A nanobody against a Streptomyces DUF6415 protein

A glutamine on one of the target's helices sat in the midst of this site, with side chains from two of the nanobody's loops gathered around it. The target was a DUF6415 family natural product biosynthesis protein from Streptomyces albidoflavus, possibly just one domain of it. All structures and outcomes here were computed, and none was confirmed by experiment.

Target sequence: MPTTETIEDLIEEGLRQGPVPSYVRVGQLNQAIRTEVARAIPLVTARAEHLPDTQRAEISAAIAAAERTLAGGLGDGLVSAVAHVQLLARHARTLRSYEPDAT

Starting nanobody: EVQLVESGGGLVQPGGSLRLSCAASGRTSGSINMGWYRQAPGKGRELVAGILASSGITGYADSVKGRFTISRDNAKNTLYLQMNSLRPEDTAVYYCAFIIPGSDSRSVSLETYWGQGTLVTVSS

Counting sequentially along each chain, with no antibody numbering scheme, that glutamine was the target's Q28. The binder's I32, I99 and L110 lay against it, and N33 hydrogen-bonded to it. In CDR2, L52 and I57 covered the target's Y23, V24 and G27. CDR3 ran along the target's N-terminal strand, with V108, L110 and T112 pairing backbone to backbone with the target's I7, E5 and T3. Every replacement was made in the binder, and each mutant was compared with the reference, the best design up to that point.

The first mutant changed Y to L at position 113 in CDR3, and its predicted interface was far worse than that of the starting design. The tyrosine had rested on the target's P2, whereas the mutant could not be placed on the target with confidence. Aromatic rings stack well on proline, and leucine was probably a poor substitute for that flat surface.

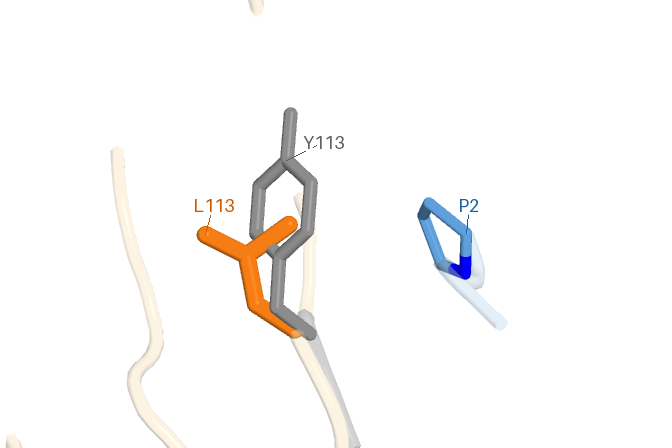
Y to L at position 113 beside the target's P2, with the old side chain gray, the new one orange and target residues blue. Only one of the repeated predictions is pictured each time, with dashes for its possible hydrogen bonds; only those that persist from model to model count as bonds in the text.

With G to Y at position 59 in CDR2, the modelled complex was about as stable as before. The glycine had only grazed the target's V24, while the tyrosine lay against both S22 and V24. There was evidently room for a ring, but the extra contact brought no clear benefit, and the reference stood.

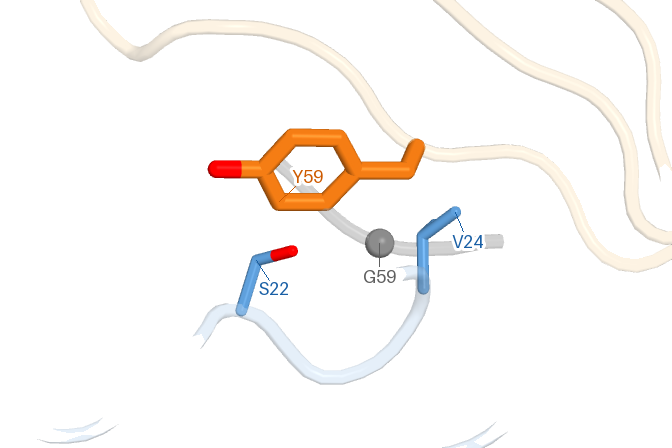
G to Y at position 59, with the target's S22 and V24.

Changing L to R at position 110 greatly reduced predicted binding. Besides its backbone pairing with E5, the leucine had nestled among the target's L10, Q28 and A32. The arginine mutant had no reliable docking, plausibly because a long, charged side chain did not suit that largely nonpolar recess.

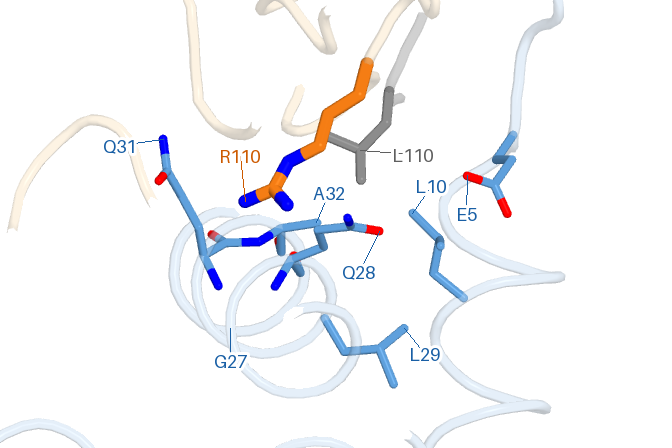
L to R at position 110, overlaid on the earlier pose, with target residues including L10, Q28 and A32.

Next came S to R at position 109, for which the computed interface was far poorer than the reference's. The serine had only brushed the target's T4, E5 and T6, yet with arginine the binder's placement became uncertain. So light a contact did not explain the loss, though a long side chain might have disturbed the strand pairing on either side.

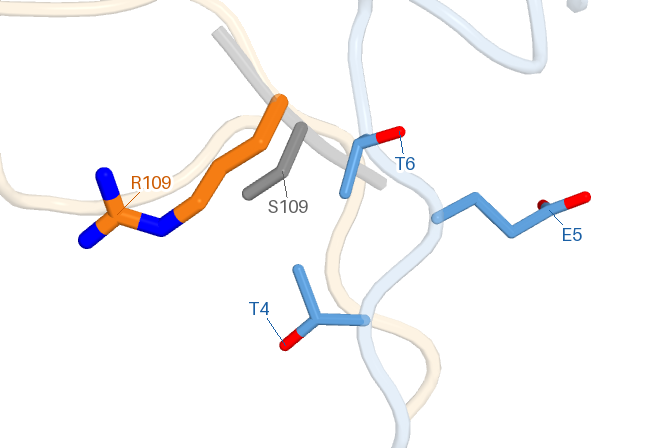
S to R at position 109, with the target's T4, E5 and T6.

After V to M at position 108, the complex was predicted to be much less stable. The valine had paired with the backbone of the target's I7 and fitted against I7, A32, T35 and E36. Methionine gave no dependable arrangement. It is hydrophobic too, so the likely difference was shape, since short, branched valine suits both a strand and a snug space.

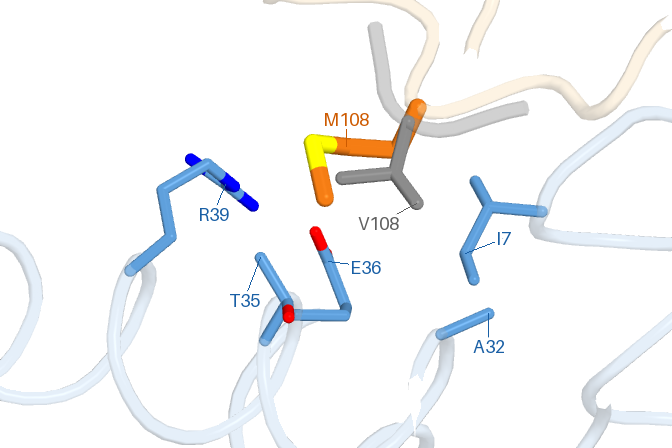
V to M at position 108, with the target's I7, A32, T35, E36 and R39.

With T to I at position 112, binding was expected to be far weaker. The threonine had made a backbone hydrogen bond with the target's T3, and the mutant yielded no convincing complex. Isoleucine could in principle make the same bond, so the contact left this unexplained. Threonine's hydroxyl or smaller size may have mattered.

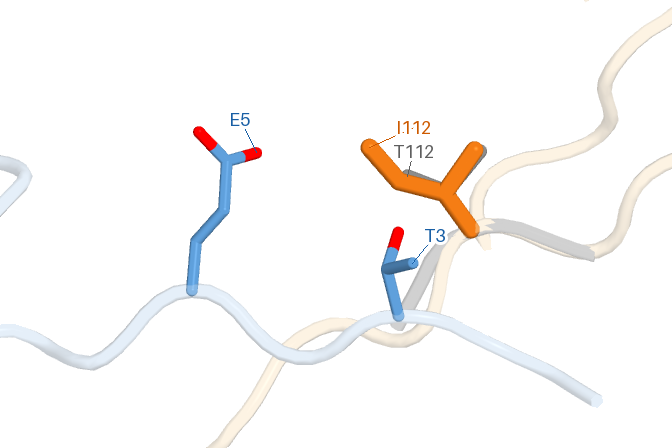
T to I at position 112, overlaid on the earlier pose, with the target's T3 and E5.

One mutant combined S to K at position 109, T to I at position 112 and Y to K at position 113. Its predicted interface fell far below the reference's. The original residues had followed the target's chain from P2 to T6, and no trustworthy placement remained. The isoleucine had been very damaging alone, so little could be learned about either lysine.

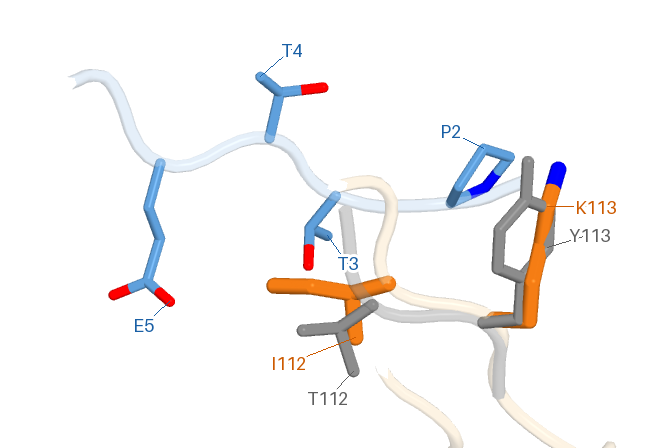
T to I at position 112 and Y to K at position 113, overlaid on the earlier pose, with the target's P2, T3, T4 and E5.

Following S to E at position 109, the modelled complex was much less stable. Serine's light touch on the target's T4, E5 and T6 again gave way to an uncertain docking. Since both charges had now fared badly, the size of the side chain seemed a likelier cause than the sign of its charge.

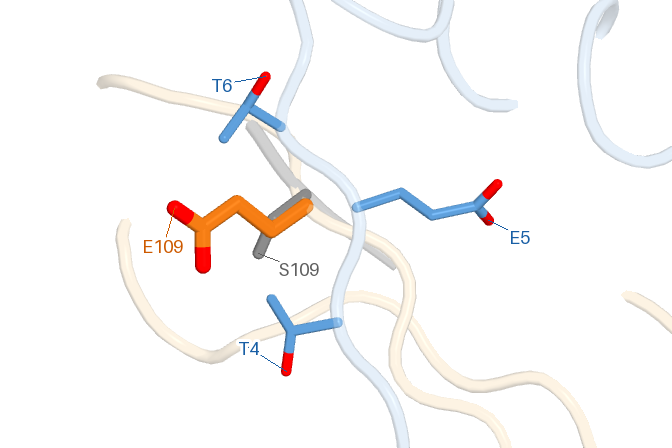
S to E at position 109, with the target's T4, E5 and T6.

Together, S to N at position 109, L to H at position 110 and Y to N at position 113 sharply lowered predicted binding. The mutant found no settled position on the target. It had given up both the leucine against the target's L10 and A32 and the ring on P2, but the blame could not be divided among the three replacements.

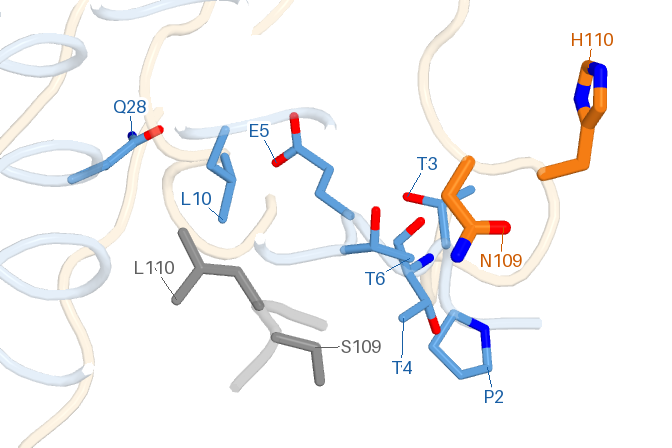
L to H at position 110 and S to N at position 109, overlaid on the earlier pose, with target residues including T4, E5, L10 and Q28.

For I to K at position 99 in CDR3, the computed interface was far worse than the reference's. The isoleucine had leaned on the target's Q28, and the lysine mutant could not be docked reliably. A positive charge may have been unwelcome there, with the target's R25 nearby. The starting design remained the reference.

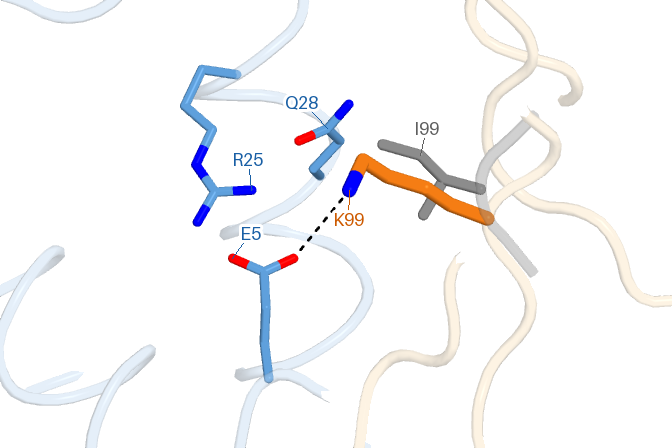
I to K at position 99, with the target's E5, R25 and Q28.

With P to V at position 101 in CDR3, the complex was predicted to be far more stable. The proline had made no consistent contact, whereas valine settled against the target's Q31, A32 and T35. The binder's S105 also gained a backbone hydrogen bond to the target's R39, while I99 lost its contact with Q28. Valine presumably supplied a compact nonpolar surface for the helix, and removing proline's backbone constraint may have let the loop adjust. This mutant became the reference.

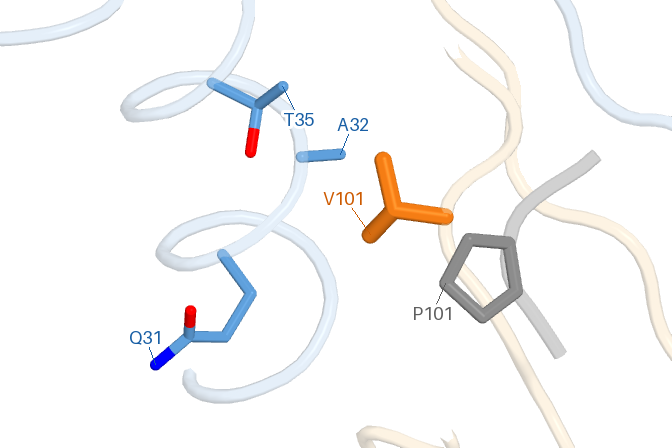
P to V at position 101, with the target's Q31, A32 and T35.

On that background, I to Q at position 32, S to H at position 109 and L to A at position 110 greatly weakened predicted binding. The isoleucine had covered the target's Q28 and Q31, the serine had skimmed its strand, and the leucine had reached L10, Q28 and A32. No credible complex emerged. Losing two hydrophobic contacts could account for that, though no replacement was isolated.

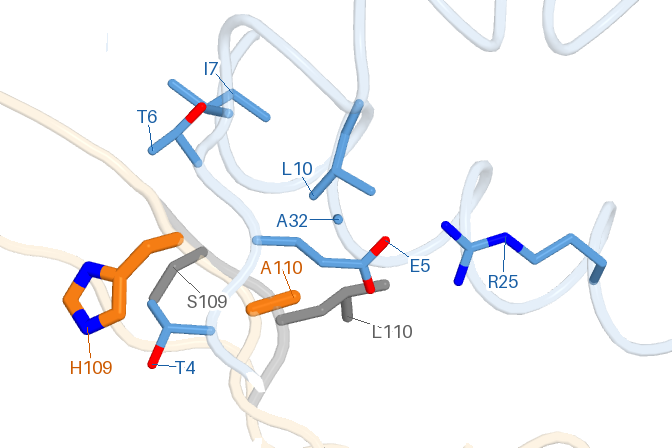
L to A at position 110 and S to H at position 109, with target residues including E5, I7, L10 and A32.

The replacement L to G at position 110 gave a modelled interface far inferior to the reference's. With no side chain to offer the target's L10, Q28 and A32, the binder had no well-defined placement. Glycine probably also loosened the strand pairing with E5. Alongside the arginine result, this suggested that the recess needed filling, and with something nonpolar.

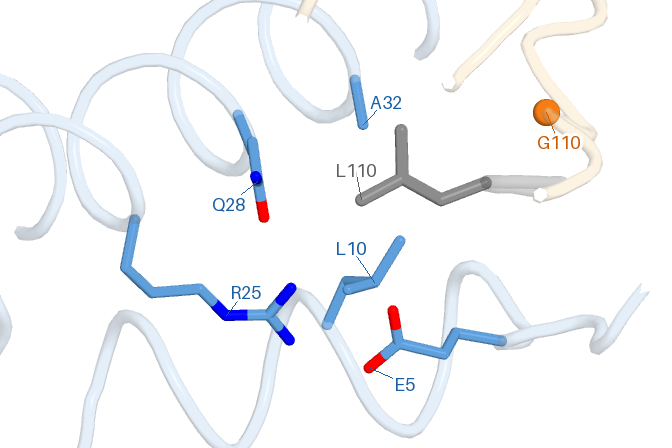
L to G at position 110, overlaid on the earlier pose, with target residues including E5, L10, Q28 and A32.

After L to Q at position 52 in CDR2, the predicted stability of the complex was about the same. The leucine had been lying on the target's Y23 and G27, and glutamine kept no lasting contact. Meanwhile the binder's I99 regained the target's Q28 and I32 lost it. This leucine's packing appeared dispensable, but the replacement was not carried forward.

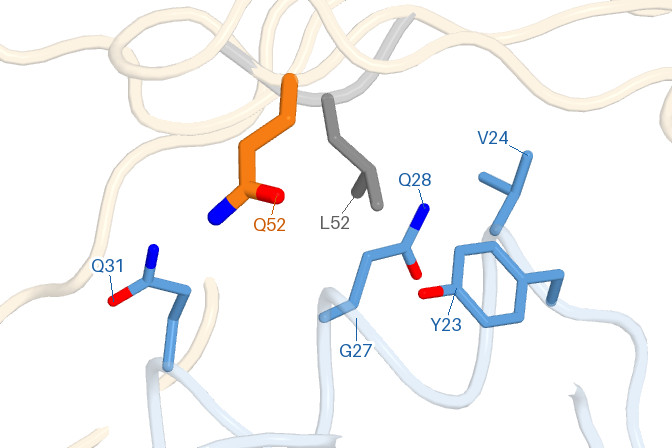
L to Q at position 52, with the target's Y23, V24, G27, Q28 and Q31.

With Y to K at position 113 on its own, expected binding was reduced. Lysine did not hold the tyrosine's contact with the target's P2, and a new contact between the binder's W114 and the target's M1 did not make up for it. This again pointed to a ring being preferred over the proline. The drop was milder than with leucine, although the reference had changed in between.

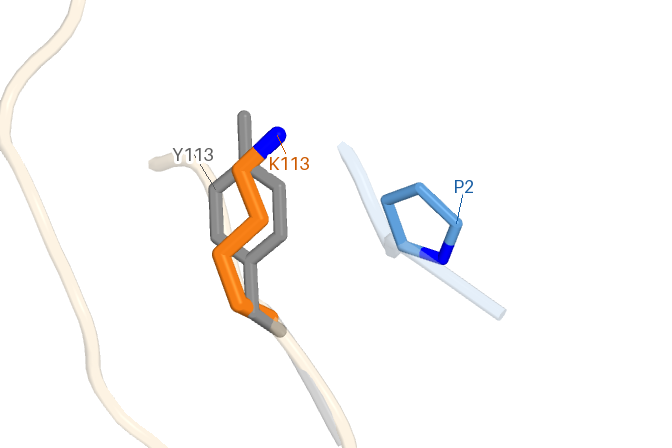
Y to K at position 113, with the target's P2.

For N to T at position 33 in CDR1, the computed interface was better than the reference's. Asparagine had both touched the target's Q28 and hydrogen-bonded to it, while threonine kept only the packing. That hydrogen bond was apparently not essential, and a compact, branched side chain may simply have fitted better. This mutant became the reference.

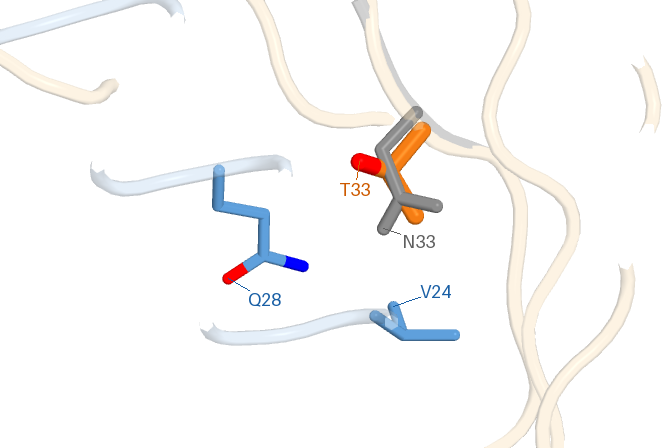
N to T at position 33, with the target's V24 and Q28.

The next mutant carried I to F at position 100, D to S at position 104 and S to P at position 105, and the modelled complex was more stable. The contacts did not show why. Neither residue at 100 engaged the target consistently, 104 still only grazed the target's R39, and proline retained the backbone hydrogen bond to R39. The loop might have been better braced, but no one replacement could be credited. All three were carried forward.

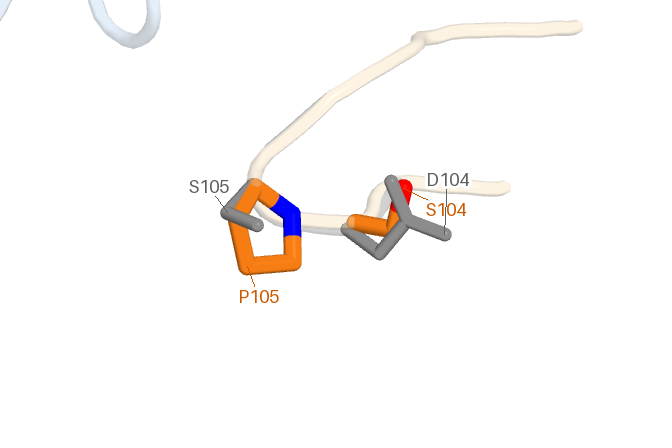
S to P at position 105 and D to S at position 104, with no target residue near enough to be drawn.

Combining I to N at position 32, G to M at position 50 and G to Y at position 59 greatly reduced predicted binding. Asparagine lost the isoleucine's hold on the target's Q28 and Q31. Where both glycines had grazed the target's V24, methionine lightly touched V24 and Q28, and tyrosine rested on V24. The binder's T33 also came away from Q28, and L52 from Y23 and V24. The tyrosine had been neutral in the starting design, so suspicion fell on the other two replacements or on crowding in the combination.

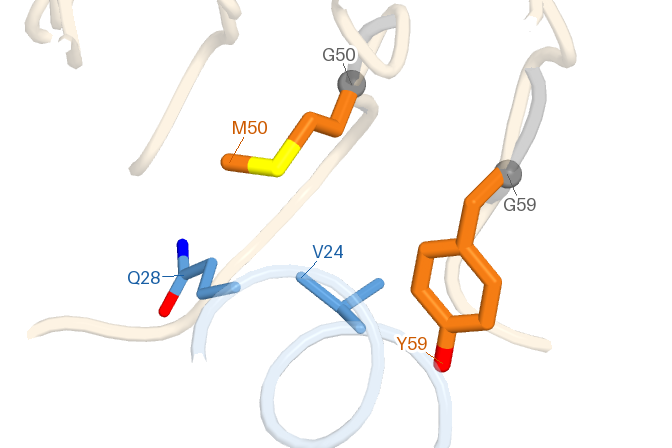
G to Y at position 59 and G to M at position 50, with the old binder overlaid on the new pose beside the target's V24 and Q28.

With S to K at position 109, L to D at position 110 and Y to T at position 113, the predicted interface was far worse than the reference's. The serine's glancing contacts, the leucine's fit against the target's L10, Q28 and A32, and the ring on P2 were exchanged for an unresolved docking. Aspartate in a nonpolar recess was an obvious suspect, but all three positions had proved sensitive alone.

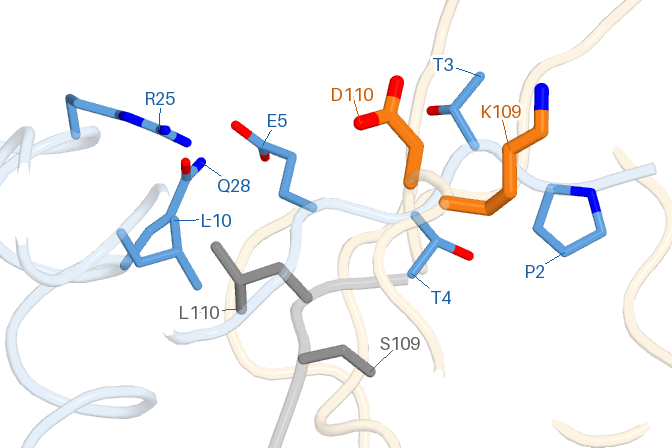
L to D at position 110 and S to K at position 109, overlaid on the earlier pose, with target residues including E5, L10, R25 and Q28.

The best design overall therefore differed from the start by T33, F100, V101, S104 and P105. Its modelled interface was confident and far better than the original.

Final nanobody: EVQLVESGGGLVQPGGSLRLSCAASGRTSGSITMGWYRQAPGKGRELVAGILASSGITGYADSVKGRFTISRDNAKNTLYLQMNSLRPEDTAVYYCAFIFVGSSPRSVSLETYWGQGTLVTVSS

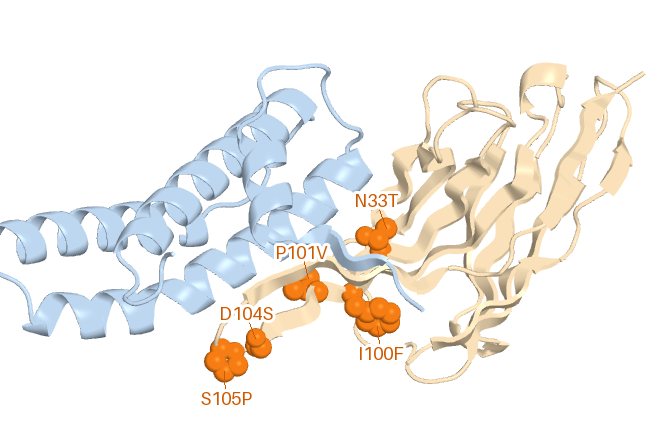
The final complex, with the target pale blue, the binder pale orange and the side chains that differ from the start as orange spheres.

In that model, the binder's CDR3 still paired with the target's strand. The binder's E111 hydrogen-bonded to the target's T4, and from the framework, Y37 bonded to Q28, W114 bonded to T3 and L47 rested on V24.

Against this target, the predictions favored a CDR3 that paired with the N-terminal strand while pressing nonpolar side chains onto the neighboring helices. That meant compact valine at binder position 108, leucine at 110 to fill the recess by the target's L10 and A32, small serine at 109, threonine at 112 and tyrosine at 113 over the target's P2. The largest gain from a single replacement came from valine at 101, against the target's Q31 and T35. Around the target's Q28, the predictions favored threonine over asparagine at binder position 33, and keeping isoleucine at 99 and, less certainly, at 32. The F100, S104 and P105 replacements were supported only as a set, while positions 52 and 59 each tolerated the one replacement tried there. The changes to avoid were long or charged side chains at 108 to 110, an emptied recess at 110, lysine at 99, isoleucine at 112 and loss of the ring at 113.